Q: What is the target, and where does the binder sit?

A: It is a gammaproteobacterial homolog of the co-chaperone HscB. The site is a largely helical surface with an adjoining loop, mixing hydrophobic and charged side chains.

Q: Here is the target sequence: MQVPEDYFSLFSLERRFAIDKNALAANFRALQKENHPDKVAADDEQAKLLAVQKSSLLNDAYATLKSPLARAGYLLTLQGVDVEGVSQDDLDMAVLMEQMELREKVAEAPAGEAGLAVLLPIKRDIQSRIETREQRFVANLEADDLSSAKRVFHELQFLHKLFQEIEVSEEKRLGY

And here is the starting design, a 63-residue minibinder: MDDIEKKLQQILIELFLKYMEVDRLKERSDSEEDKKILSEMEKILDKALFEVWKEFKKAIKKQ

In silico complex, binder last:
């Protein structure tokens, strides 16, 4: 296997945020089947090691591209953008107020089953906000506005974190 | 611009950024003991964040 330029080329996909998820899954399954350690001669230790290393790379690449948030971050790293930290310059006060208002609504949800009915619309609202940010992320990348794309990526991080927190809260209300 | 409002806004921003930083450290940690410590720090920051948010809302209502 030749060394691919990036995770997208590994799966024969174009380097962009919008991808064919069915093609990704199909290509991943085909590559994993082709490179499975069980298909290597039992007495060839070098080939076994290489198959394990390639399988690990395929798993990491698939996990990254399958997640829209991880995919967005990966696209920024390919452009040389450091996505590990959020500075005050990356955080708009309007975004912070949005986060605190949403988090307040979540905290005010009633205990038990009644709270689940309150949390569901909040999750839908957050999903809509994520979709809007994904569109803005793509537009900023296409315009080569990497600083704005980075800010939107962090807004996506904040929204996904809140969505995860709501799911944990739902599990507690169901007794998990 | 109200001076106390600006100070509360800055504190709120700093707390939120620290909250998100602790979350990142927790996600990347391989140690269950470190994750427990970071989870407790996250809870403390979350509580402080809500208390400062509450005071910030009071400050902007007075305008």

How do they meet?

A: The binder's first helix runs along the target's Gln88, Leu96, Phe158 and Lys161, while its second faces the stretch from Met93 to Ala107. None of these binders has been made or tested, and all structures and binding effects are computed.

Q: Each candidate puts replacements into the best design so far, initially the starting one. Say whether Tyr19Phe/Met20Glu/Leu49Trp/Phe50Asn raises predicted binding.

A: It doesn't; it lowers it sharply. No reliable complex emerges, so the new contacts are unknown. Originally, Met20 lies against the target's Phe158 and Lys161, Leu49 against Met100, and Phe50 against Arg103, Glu104 and Ala107. Polar groups or extra bulk may disrupt that packing.

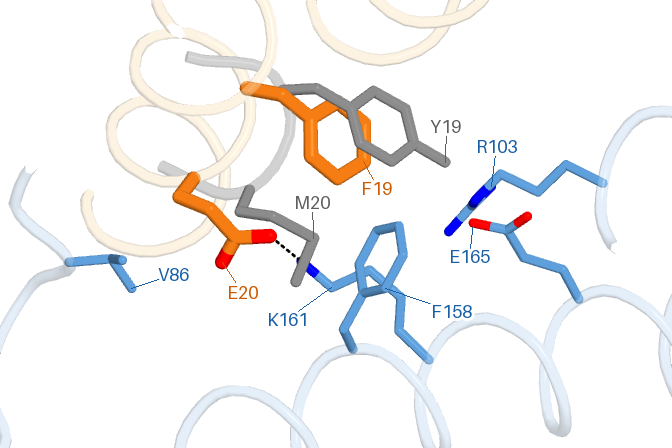
Met20Glu and Tyr19Phe near the target's Phe158, Lys161 and Glu165, with old side chains gray, new ones orange and target residues blue. In every panel, a dashed line is a polar contact in that particular model; some don't hold up in repeat predictions, and the text doesn't count them.

Q: Is Leu12Glu/Ile13Val/Tyr19Asp/Glu42Leu a predicted improvement?

A: No, it's a large step backward. Asp19 loses tyrosine's contacts with the target's Lys161 and Glu165, and Leu42 cannot keep the salt bridge to Lys161. Glu12 sets a charge against the target's hydrophobic Leu96, which is probably costly. Val13 trades Met93 and Leu96 for Leu91.

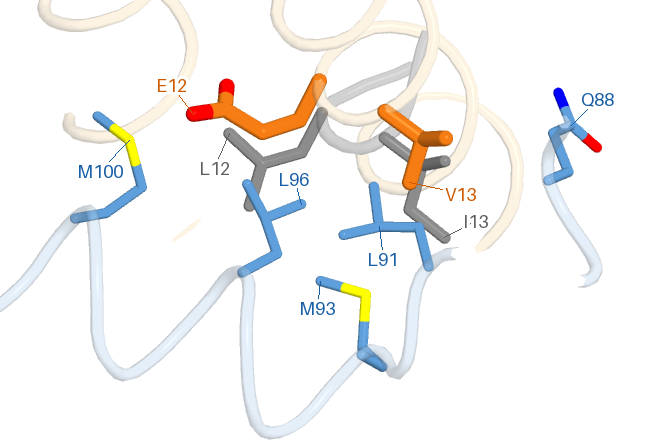
Ile13Val and Leu12Glu near the target's Gln88, Leu91, Met93 and Leu96.

Q: Comment on whether Arg24Asn/Lys57His favours or disfavours binding in the model.

A: It strongly disfavours it. Asn24 still hydrogen-bonds to the backbone of the target's Glu84, but His57 gives up the salt bridge to Glu104. The binder's Leu12 and Ile13 also leave Leu96. Removing positive charges beside target glutamates may contribute.

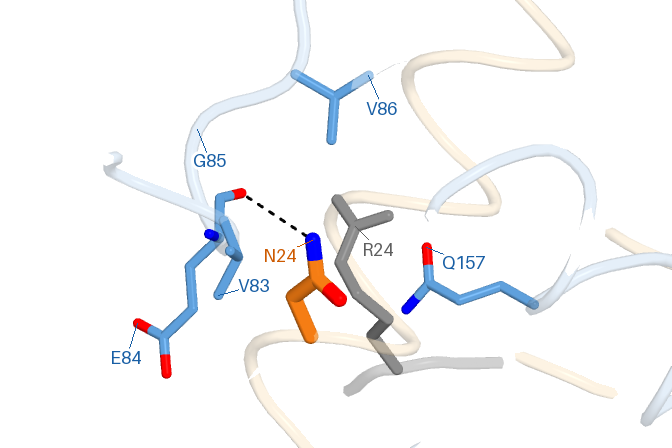
Arg24Asn near the target's Glu84, Gly85 and Val86.

Q: Say whether Ile13Val/Phe50Leu raises predicted binding.

A: It does, and this becomes the best design so far. Val13 keeps the target's Gln88 and Leu96, and Leu50 keeps Arg103 and Glu104. The binder's Leu12 now reaches Met100, and Tyr19 reaches Arg103. Smaller hydrophobic side chains may let the helices settle better, though neither replacement is isolated.

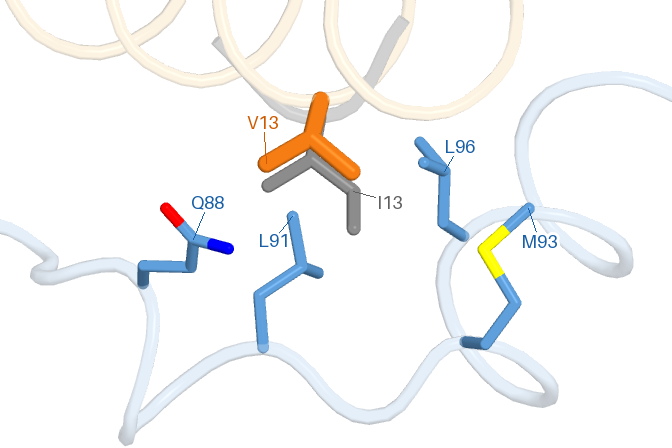
Ile13Val near the target's Gln88, Met93 and Leu96.

Q: Is Leu12Ile/Asp23Val expected to improve on that?

A: No, it's a step backward. Ile12 retains the target's Leu96 but misses Met100, and Val23 touches Lys161 without aspartate's salt bridge. Both new residues branch close to the backbone, which helices tend to accommodate less well.

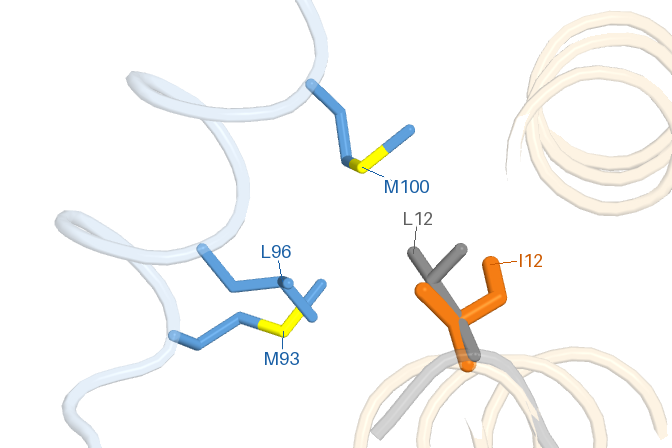
Leu12Ile near the target's Met93, Leu96 and Met100.

Q: Does Phe16Lys/Leu17His/Arg24Ala/Lys26Asn favour or disfavour predicted binding?

A: It disfavours it heavily. Lys16 hydrogen-bonds to the target's Gln99 but loses Leu91 and Phe158. His17 bonds to the Val86 backbone but loses Gln88 and Leu91. Ala24 rests against Glu84, and Asn26 removes a positive charge near Lys161. The polar gains apparently cannot repay the lost hydrophobic cover.

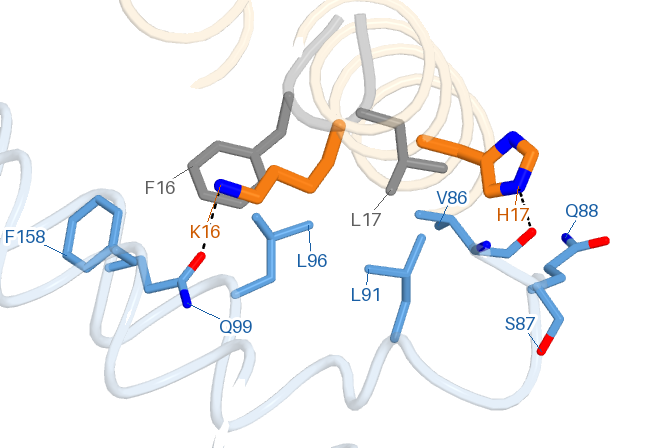
Phe16Lys and Leu17His near the target's Val86, Leu91, Gln99 and Phe158.

Q: Say whether Leu12Ala/Leu17Phe/Arg28Glu/Phe56Leu raises modelled binding.

A: It doesn't; it lowers it greatly. Ala12 only grazes the target's Leu96 and loses Met100, while Glu28 turns a salt bridge with Glu84 into a likely repulsion. Phe17 keeps leucine's partners, and position 56 has no stable contact before or after.

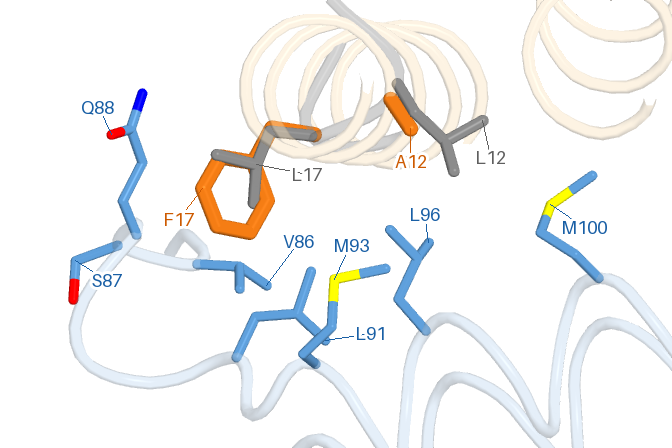
Leu17Phe and Leu12Ala near the target's Val86, Leu91, Leu96 and Met100.

Q: Is Tyr19Phe/Asp23Ala/Lys43Asp/Asp46Asn a predicted improvement?

A: Yes, and it is now the best design so far. Phe19 sheds tyrosine's hydrogen bonds but lies against the target's Arg103, Lys161 and Glu165. Asn46 swaps a salt bridge to Arg103 for a hydrogen bond and removes a negative charge near Glu165. Ala23 touches Lys161 without a salt bridge, and position 43 has no lasting target contact. Reduced repulsion and alanine's helix preference may help, but the credit belongs to the set.

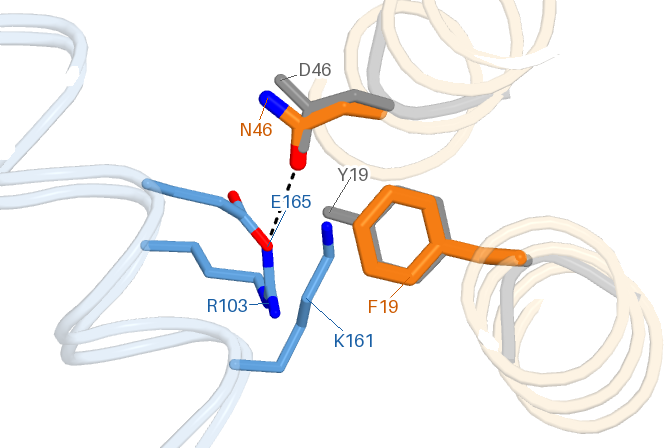
Tyr19Phe and Asp46Asn near the target's Arg103, Lys161 and Glu165.

Q: Comment on how Val13Phe/Ala23Ile affects predicted binding.

A: It disfavours it. Phe13 adds the target's Met93 and Leu96, and Ile23 still touches Lys161. However, the binder's Phe19 and Met20 lose Lys161, and Asn46 loses its bond to Arg103. The extra bulk may shift the binder, gaining contact in one place at another's expense.

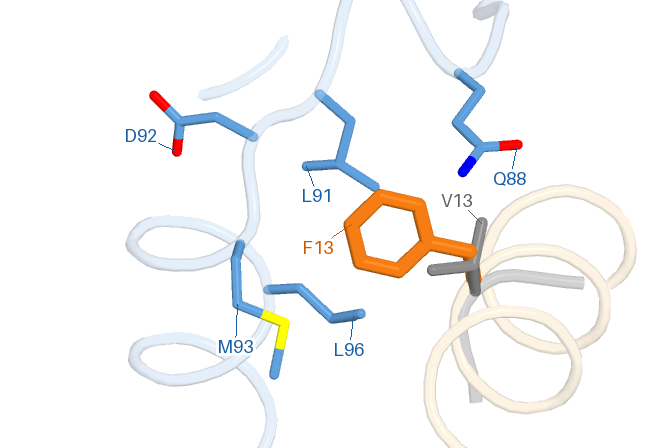
Val13Phe near the target's Gln88, Met93 and Leu96.

Q: Say whether Phe16Leu/Leu17Met raises predicted binding.

A: It doesn't; binding is about flat, so neither is kept. Leu16 retains the target's Gln99 and Phe158, and Met17 only Val86. The binder's Leu12 and Val13 pick up the vacated Leu96 and Leu91, which may compensate.

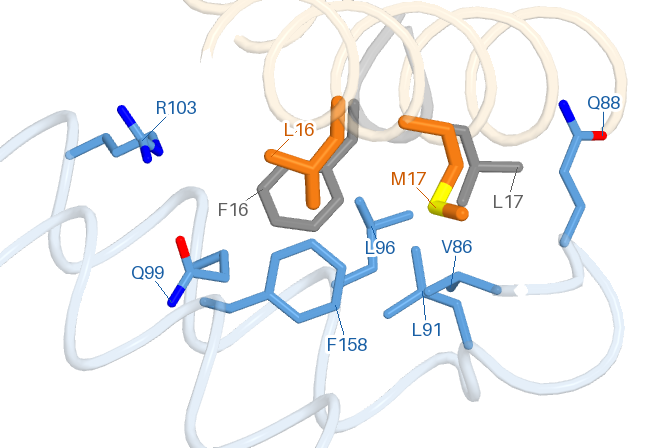
Phe16Leu and Leu17Met near the target's Val86, Leu91, Leu96 and Phe158.

Q: Is Glu27Asp/Ser39Gly an improvement in the model?

A: No, it's on par and is not carried forward. Neither binder position makes sustained contact with the target before or after, which fits the outcome.

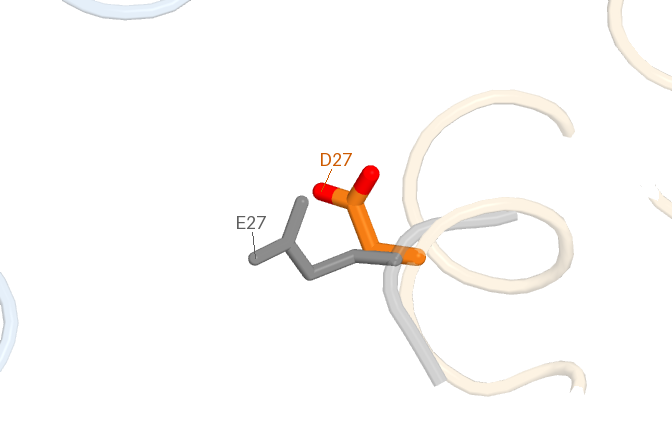
Glu27Asp, with no target residue close enough to be drawn.

Q: Does Gln9Lys/Leu12Ile/Phe16Pro/Glu42Val favour or disfavour predicted binding?

A: It strongly disfavours it, leaving no trustworthy binding arrangement. Beforehand, Gln9 touches the target's Met93, Leu12 skims Leu96, Phe16 covers the patch around Phe158, and Glu42 pairs with Lys161. Proline is a natural suspect because it breaks helical hydrogen bonding, though it is not tried alone.

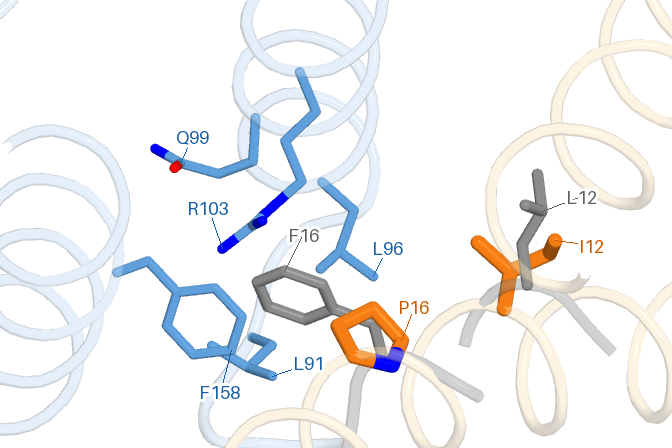
Phe16Pro and Leu12Ile near the target's Leu91, Leu96 and Phe158.

Q: Say whether Gln10Leu/Phe19Tyr/Arg28Glu/Leu49Phe raises predicted binding.

A: It doesn't; it lowers it. Leu10 loses the hydrogen bond to the target's Gln88, and Glu28 the salt bridge to Glu84, which the binder's Arg24 also releases. Tyr19 bonds to Glu165 but leaves Arg103. Phe49 reaches Arg103 as well as Met100, apparently too little to offset the losses.

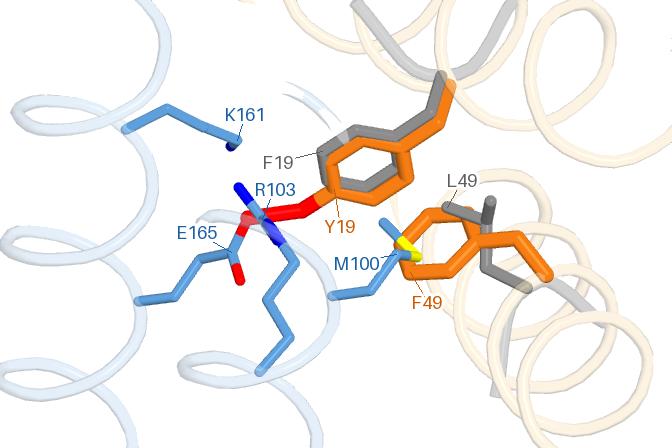
Phe19Tyr and Leu49Phe near the target's Met100, Arg103, Lys161 and Glu165.

Q: Is Gln10Met/Ala23Glu a predicted improvement?

A: No, it's about level, and neither is kept. Glu23 gains a salt bridge to the target's Lys161, while Met10 loses the Gln88 hydrogen bond and the binder's Met20 leaves Lys161. These effects may cancel, or each may be small.

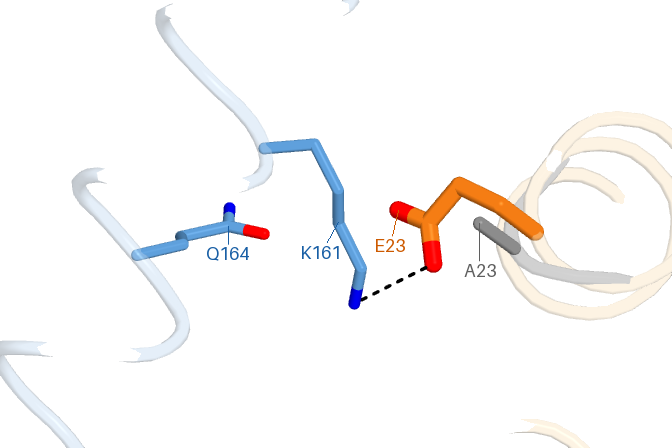
Ala23Glu near the target's Lys161 and Gln164.

Q: Comment on whether Phe16Ser/Leu17Val/Glu42Asp/Phe56Val favours modelled binding.

A: It disfavours it. Ser16 loses the target's Leu91 and Gln99, Val17 loses Ser87 and Leu91, and Val56 scarcely reaches Met97. Asp42 keeps the Lys161 salt bridge but sits near the like-charged Glu165. The shorter side chains probably leave the interface underfilled.

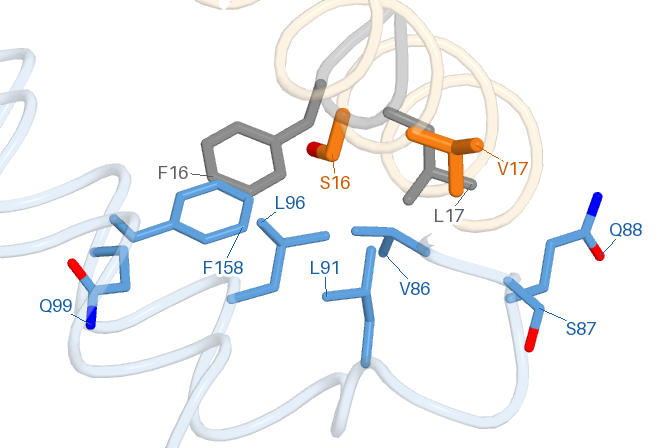
Phe16Ser and Leu17Val near the target's Ser87, Leu91, Gln99 and Phe158.

Q: Say whether Phe19Asp/Trp53Val raises predicted binding.

A: It doesn't; it lowers it sharply. Asp19 forms salt bridges with the target's Arg103 and Lys161, but also approaches Glu165. Trp53 spans Met97, Met100, Glu101 and Glu104, hydrogen-bonding to the last, whereas Val53 reaches only Met100. The new charge pairs seem a poor substitute for broad aromatic surfaces.

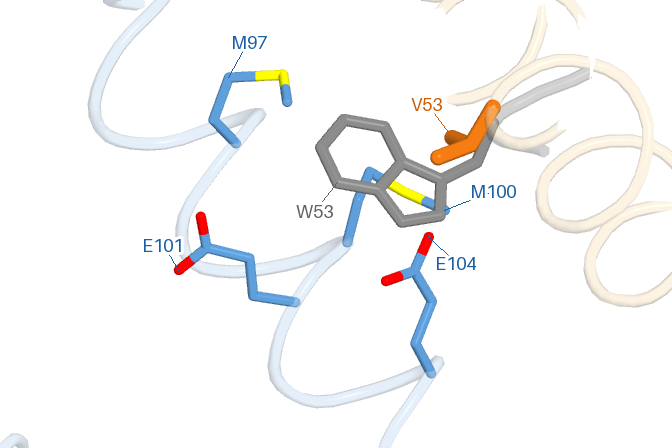
Trp53Val near the target's Met97, Met100, Glu101 and Glu104.

Q: Which design comes out best overall?

A: The one carrying Ile13Val/Tyr19Phe/Asp23Ala/Lys43Asp/Asp46Asn/Phe50Leu. It is predicted to bind far better than the start, with a confidently modelled interface.

Its sequence is: MDDIEKKLQQILVELFLKFMEVARLKERSDSEEDKKILSEMEDILNKALLEVWKEFKKAIKKQ

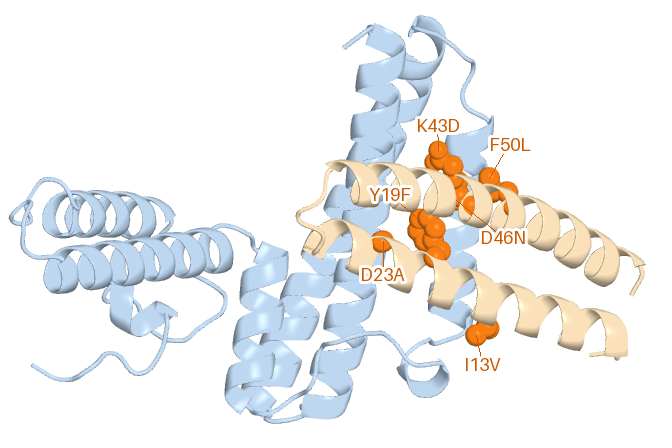
The whole final complex, with the target pale blue, the binder pale orange and side chains that differ from the start as orange spheres.

Q: What does this target want from a binder?

A: With the caveat that replacements come in groups, the predictions favour a hydrophobic centre. Binder positions 16 and 17 want sizeable nonpolar side chains over the target's Val86, Leu91, Leu96 and Phe158; Phe/Leu and Leu/Met fare similarly. Met20 adds cover on Phe158, and Phe19 lies across Arg103, Lys161 and Glu165. On the second helix, Leu49, Leu50, Trp53 and Phe56 cover the target from Met97 to Ala107.

Around that centre, the predictions favour complementary polar partners: the binder's Arg24 and Arg28 for Glu84, Lys57 for Glu104, Glu42 for Lys161, and Asn46 for Arg103. Modest side chains suffice at binder positions 13 and 23. Candidates fare worse with polar residues or proline at 16, aspartate at 19, glutamate at 28 or valine at 53, and an added salt bridge is no guarantee of better predicted binding.